Shaping a nanobody to fit a response regulator receiver domain

An arginine sits on the last helix of the target, at one edge of a site made of helices, a short strand and the loops beside it. The target is a response regulator receiver domain-containing protein from Thalassobaculum, and the binder is a nanobody. All structures and outcomes here are computed, with nothing measured in a laboratory.

Target sequence: MTKICLVEDDPDLRENLAVVLGRADYDVRTASNGVHAIPMLLDWRPDMVVCDMLMPDGEGFEVLRSVQSTLPDTSFVMMSGAIGEVADVLEAARLLGADAILRKPFTPDELLETLARLRNQARTAVNVSAT

Starting nanobody: QVKLEESGGGSVQAGGSLRLSCAASGHGENFLYMGWFRQVPGKEREGVARIEPDDGPIWYADSVRDRFTISQDNAKNTVYLQMNSLKLEDTAIYYCTLLERPDNSPNVFDMVWGQGTQVTVSS

In silico complex, binder last:
Amino acid sequence: MTKICLVEDDPDLRENLAVVLGRADYDVRTASNGVHAIPMLLDWRPDMVVCDMLMPDGEGFEVLRSVQSTLPDTSFVMMSGAIGEVADVLEAARLLGADAILRKPFTPDELLETLARLRNQARTAVNVSAT
Amino acid sequence: QVKLEESGGGSVQAGGSLRLSCAASGHGENFLYMGWFRQVPGKEREGVARIEPDDGPIWYADSVRDRFTISQDNAKNTVYLQMNSLKLEDTAIYYCTLLERPDNSPNVFDMVWGQGTQVTVSS
Repeated sequence: MTKICLVEDDPDLRENLAVVLGRADYDVRTASNGVHAIPMLLDWRPDMVVCDMLMPDGEGFEVLRSVQSTLPDTSFVMMSGAIGEVADVLEAARLLGADAILRKPFTPDELLETLARLRNQARTAVNVSAT
Repeated sequence: QVKLEESGGGSVQAGGSLRLSCAASGHGENFLYMGWFRQVPGKEREGVARIEPDDGPIWYADSVRDRFTISQDNAKNTVYLQMNSLKLEDTAIYYCTLLERPDNSPNVFDMVWGQGTQVTVSS
């Protein structure tokens, strides 16, 4: 079961997304901020992180930096805000990297299709290295 | 499905030069840029350079500006990174990347990554 850490400070959105992911048979753990997310990442070592980059005080970037430095096999999905804020998240992706970006509002299908593509890429990479 | 293949990495003495290449295949119509990242294991990734298609804007990290040059050929399937005056701190795994929008997904941007190529600079 693919493990996902969902980092989102809006409690209603966090709960709704956790339901969507759970119904798609992901093993989901949530955090409402970077302070709680980072220890969970280090201990639980998820396969994917879905993180809201609009959290205050740059907490989304702190989560991203932690994943990059300590979890090299973990895929990172950025969630961005409305159209006017897309440039800031694209700038972050350009500077720090990511595996995908979801611009709010996005549909459950857009989220699940993105995660399925990333999961399939990870499975292919593992099979190649098994020779 | 877009696939990226990097080449041109290797070992070089400080002050030397290398040229990285990245060929894209299976490309979609909606890509926004191609570029390069680098990473030392255990450290955060660093964007190095990017170029937008069709002679669009170029960007460089401050740490490599004036030493590295990104370019693309007329077919726009391949980007190059010319790395001159290499320093010990340029030692890293270099990844080619491509940012695209998948079909039927106005809210989704995928970042495609190559496998990475090692660049090692020695004294």

Numbering is sequential along each chain and follows no antibody scheme. In the starting model, the nanobody's CDR3 loop lies along target residues D99 to R103 and reaches that arginine, R117. Framework and CDR2 residues cover target R94 to G97, and the framework also meets target R65 and Q68. Every edit is to the nanobody, and each mutant is compared with the parent sequence, meaning the best design so far.

What happens when N107W puts a tryptophan into CDR3?

Result: The mutant ranks far lower. In the parent sequence, binder N107 pairs its backbone with that of target R103, rests against and further hydrogen bonds to that residue, and bonds to the backbone of target P105. With tryptophan, the model cannot place the nanobody reliably. Losing a small polar side chain suited to these backbone groups may be the cause.

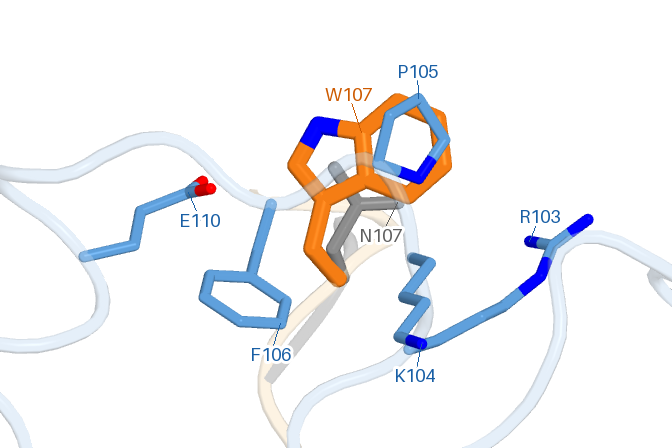
N107W beside target R103, K104, P105, F106 and E110, with the old side chain in gray, the new one in orange and target residues in blue. Here and below, any dashes link polar atoms that lie close in one sampled model; the discussion ignores those that don't recur across predictions.

How does F109P, further along the same loop, fare?

Result: It ranks far below the parent sequence. Binder F109 lies against target I101, and their backbones hydrogen bond like neighbouring strands of a sheet. No dependable complex is predicted for the mutant. Proline lacks a backbone amide hydrogen and restricts the chain's shape, so it probably disrupts this pairing as well as removing the aromatic ring.

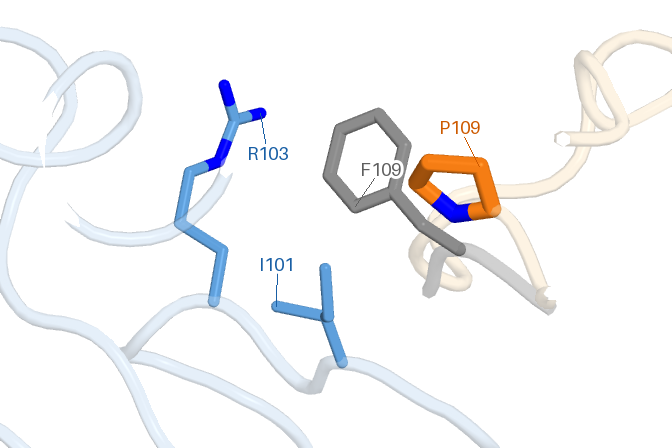
F109P laid onto the parent's pose, with target I101 and R103.

What does a leucine do in N107L?

Result: The ranking is far lower, and the binding arrangement is uncertain. Leucine is close to asparagine in size, but its side chain cannot hydrogen bond. This suggests that polarity matters beside target R103 and P105, beyond any question of bulk.

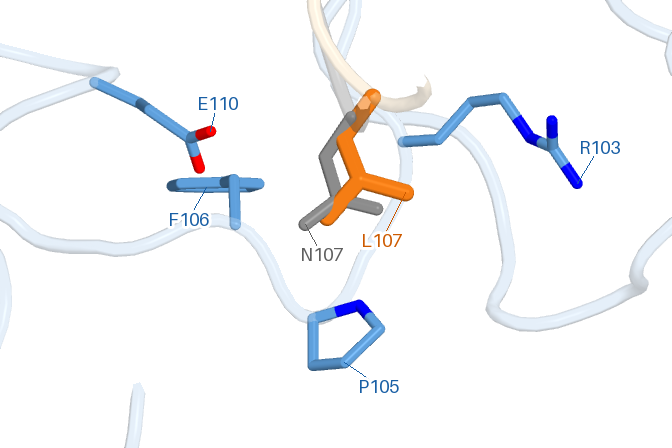
N107L with target R103, P105, F106 and E110.

What if F109Y and M111Q are made together in CDR3?

Result: This mutant ranks higher and becomes the parent sequence. Binder Y109 keeps the backbone bond to target I101, while its side chain now rests on target V89. Binder M111 touched target A93, G97, A98 and D99, whereas Q111 confines itself to D99 and preserves the backbone pairing there. Both edits add polarity without disturbing the strand-like contact, which may suit a surface with exposed backbone. Neither was tested alone, so the gain belongs to the pair.

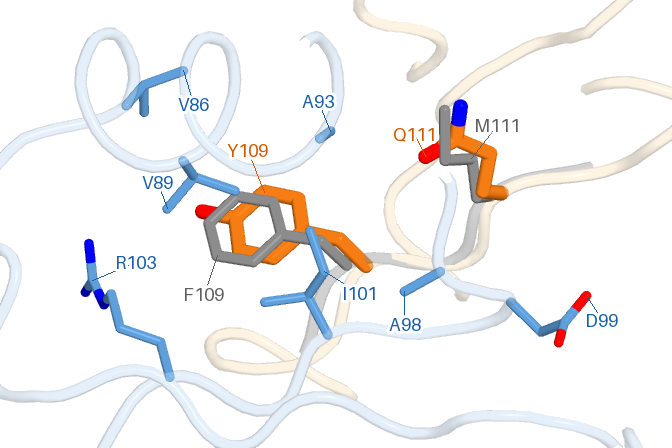
F109Y and M111Q with target V86, V89, A93, A98, D99, I101 and R103.

Where does V108Y place the design?

Result: Far lower than the parent sequence. Binder V108 nestles against L102 on the target's strand and E110 on the adjacent helix. The tyrosine mutant has no trustworthy pose to inspect. A plausible reading is that the space fits a compact, strand-favoring valine and cannot hold a large ring.

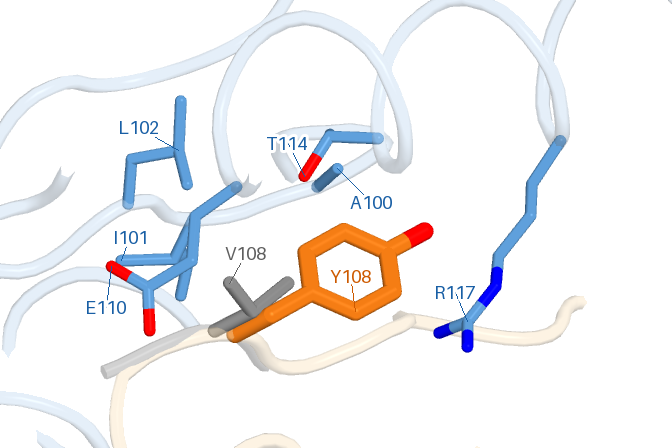
V108Y with target A100, I101, L102, E110, T114 and R117.

How does N107D, which trades an amide for an acid, compare?

Result: It ranks far lower. The parent's N107 lies against target R103 and bonds to the backbones of R103 and P105, but with aspartate the predicted complex becomes unreliable. Aspartate has nearly the same shape, yet it loses the side-chain hydrogen bond donor and brings a negative charge near target E110. Either change could account for the drop.

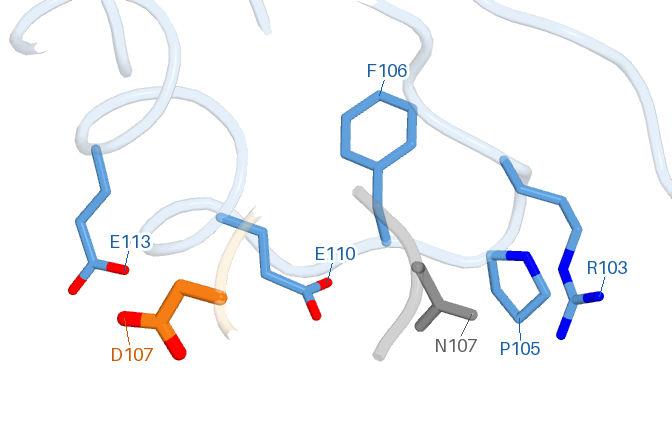
N107D laid onto the parent's pose, with target R103, P105, F106, E110 and E113.

What comes of removing a hydroxyl from CDR1 with Y33F?

Result: The mutant ranks higher, and the edit is carried forward. Binder residue 33 sits against target L90 and A93 both before and after. Those side chains are nonpolar, so a plain ring may suit them better than one bearing a hydroxyl. Elsewhere, binder Q111 gains contact with target G97 and A98, including a hydrogen bond to the A98 backbone, which may also contribute.

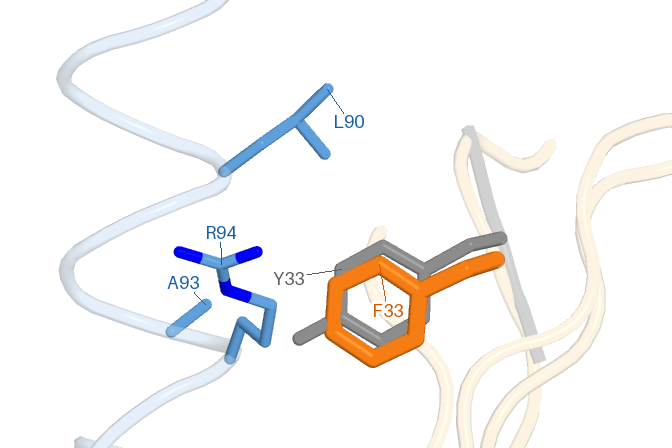
Y33F with target L90, A93 and R94.

How do the hydrophobic edits S105I and Q111F fare together?

Result: They rank far lower, leaving the nanobody's placement in doubt. In the parent sequence, binder S105 only grazes target E110, while Q111 fits against target G97 to D99 and hydrogen bonds to the backbone there. A rigid phenylalanine may fit that loop less well than flexible glutamine or methionine, but its effect cannot be separated from the isoleucine's.

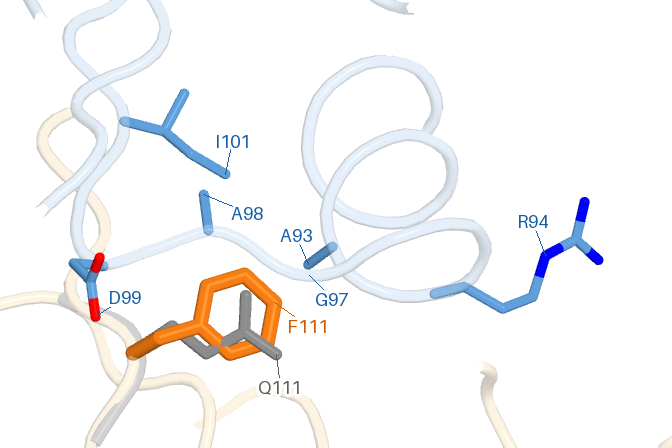
Q111F laid onto the parent's pose, with target A93, R94, G97, A98, D99 and I101.

What about L99K combined with V108I?

Result: The combination ranks far below the parent sequence. Binder L99 touched target A93, and V108 touched target L102 and E110. The mutant's structure is too uncertain to show what replaces these contacts. Lysine may put a charge at a nonpolar spot, and isoleucine may crowd the valine's space, so either or both could be responsible.

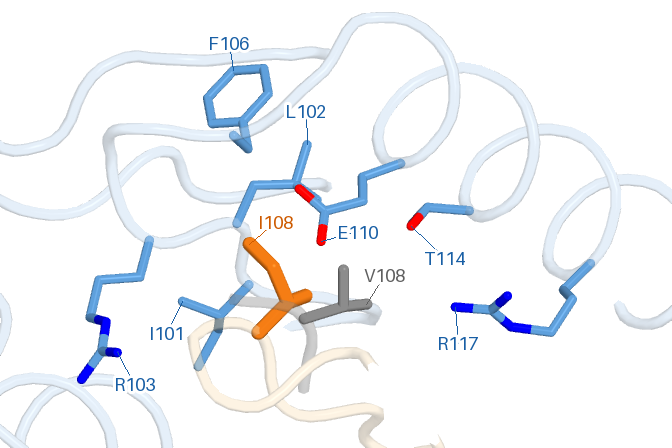
V108I laid onto the parent's pose, with target residues including L102, F106, E110 and T114.

What is the effect of R101Q, which removes a positive charge from CDR3?

Result: It ranks higher, so Q101 joins the parent sequence. Neither the arginine nor the glutamine makes a lasting contact with the target, and the contacts therefore do not explain the gain. An effect on the loop's shape or overall charge is possible.

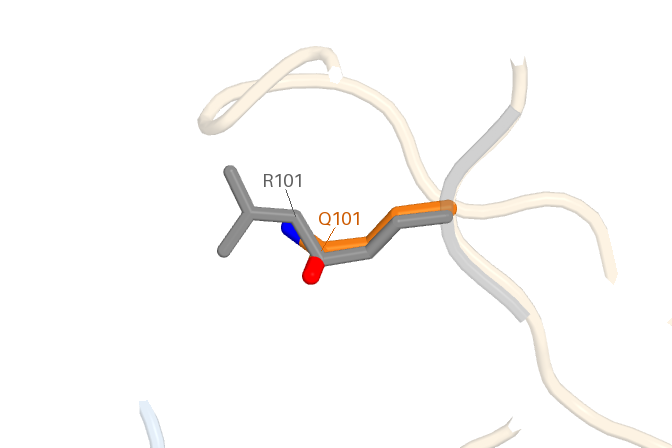
R101Q, with no target residue close enough to be drawn.

How does the design respond to S105R?

Result: The mutant ranks lower. In the current parent sequence, binder S105 hydrogen bonds to target E110. Arginine instead lies along E110 and forms salt bridges with both target E110 and E113. These look attractive, but surface salt bridges may not repay the cost of immobilizing a long side chain and displacing its water.

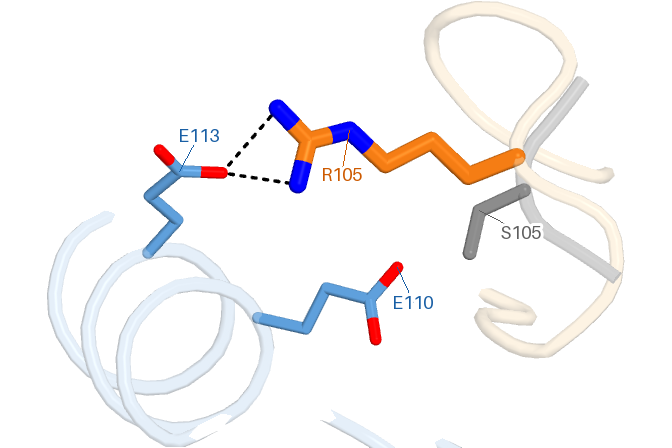
S105R with target E110 and E113.

What happens with L99W and P106E together?

Result: The ranking falls far lower, and the model settles on no convincing complex. Binder L99 had rested on target A93, while P106 only brushed target R103. Tryptophan may be too large for the leucine's place, and losing proline may loosen CDR3 just before its paired stretch. This mutant cannot distinguish those explanations.

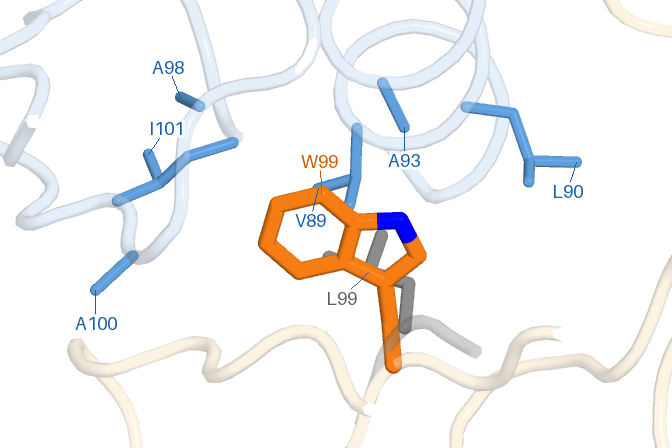
L99W with target V89, L90, A93, A98, A100 and I101.

What if E100R and D110L replace acidic residues in CDR3?

Result: This mutant ranks far lower. Binder D110 formed a salt bridge with target R117, which leucine can only lean against. Binder E100 had no persistent contact, but R100 brings a positive charge close to that same arginine. Elsewhere, binder F33 gains contact with target R94 and N107 gains a hydrogen bond to target R103, while W59 loses target R94 and Q111 loses target A93. Exchanging attraction for repulsion at R117 is a likely cause of the drop.

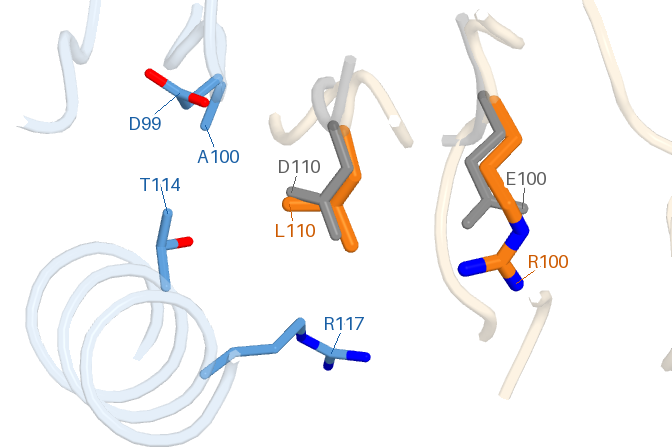
E100R and D110L with target D99, A100, T114 and R117.

And how does E100R behave on its own?

Result: It too ranks far lower. Binder R100 again approaches target R117, and Q111 no longer rests on target A93. This edit is thus enough for a large drop even with D110 present, probably through repulsion between the arginines. The separate effect of D110L remains unknown.

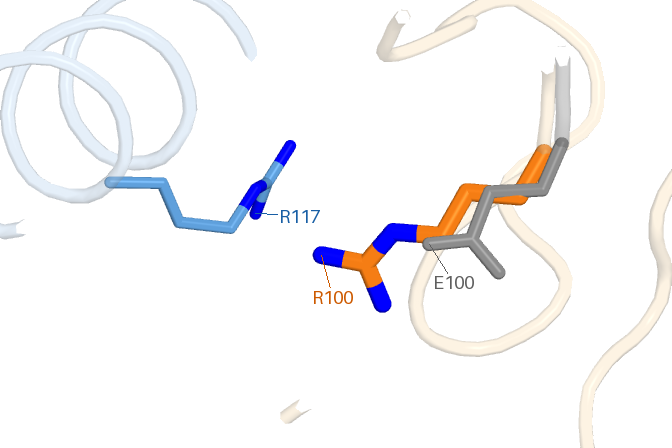
E100R with target R117.

What does R50L in CDR2 do when paired with N107W?

Result: The pair ranks lower than the parent sequence. Binder L50 keeps contact with target R94 and removes the like-charge encounter that R50 had there. W107 retains the backbone pairing with target R103 and spreads across R103 to F106 and E110, but lacks asparagine's hydrogen bond to the P105 backbone. Binder F37 and W59 also lose contact with target L95, and Y109 no longer rests on target I101. Tryptophan can therefore be accommodated here, though its broader contact may not offset these losses. The drop is milder than for N107W alone, but R50L cannot be credited, because the parent sequence has also changed.

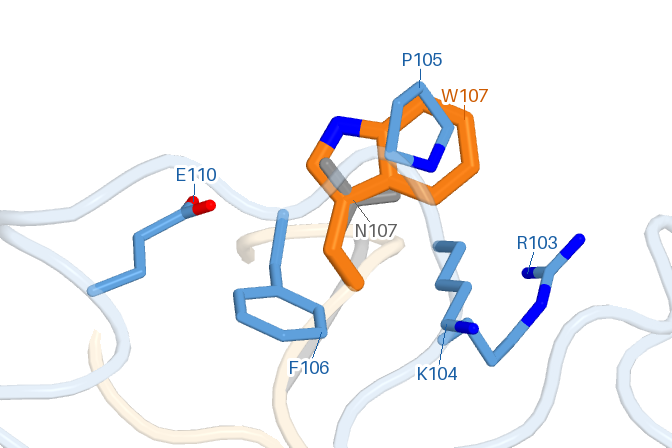
N107W with target R103, K104, P105, F106 and E110.

The best design overall carries Y33F, R101Q, F109Y and M111Q, and it ranks far higher than the starting nanobody in predicted binding.

Final sequence: QVKLEESGGGSVQAGGSLRLSCAASGHGENFLFMGWFRQVPGKEREGVARIEPDDGPIWYADSVRDRFTISQDNAKNTVYLQMNSLKLEDTAIYYCTLLEQPDNSPNVYDQVWGQGTQVTVSS

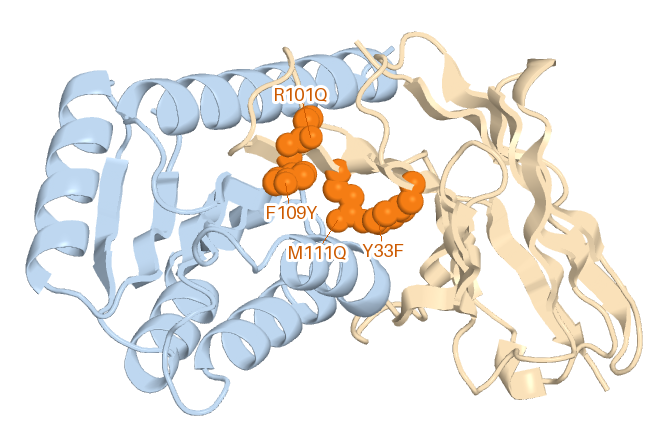
The whole final complex, with the target in pale blue, the binder in pale orange and the side chains that differ from the start as orange spheres.

What does this target want from a binder? The predictions favor a CDR3 that runs along it like an extra strand, with binder residues 107, 109 and 111 pairing with the backbones of target R103, I101 and D99. They prefer a small hydrogen-bonding asparagine at 107 and a compact valine at 108. Tyrosine at 109 and glutamine at 111 are favored as a pair, the ring lying on target V89 and I101 and the amide bonding to the backbones of target A93 and A98.

Around that strand, the favored design sets nonpolar binder residues L32, F33 and L99 against the target patch formed by L90 and A93. Binder D110 offers an acid to target R117, and S105 a small hydroxyl to target E110. Binder F37, W59 and W113 cover target R94 to A98 with aromatic rings, while Q39, E44 and R45 make polar contacts in the region of target R65 and Q68, although none of these six positions was varied.

The predictions argue against proline at binder position 109, a large ring at 108, hydrophobic or acidic replacements at 107, and arginine at 105 or, especially, at 100 near target R117. Lysine or tryptophan at 99 and phenylalanine at 111 are also suspect, with less certainty because each was tried only alongside another edit.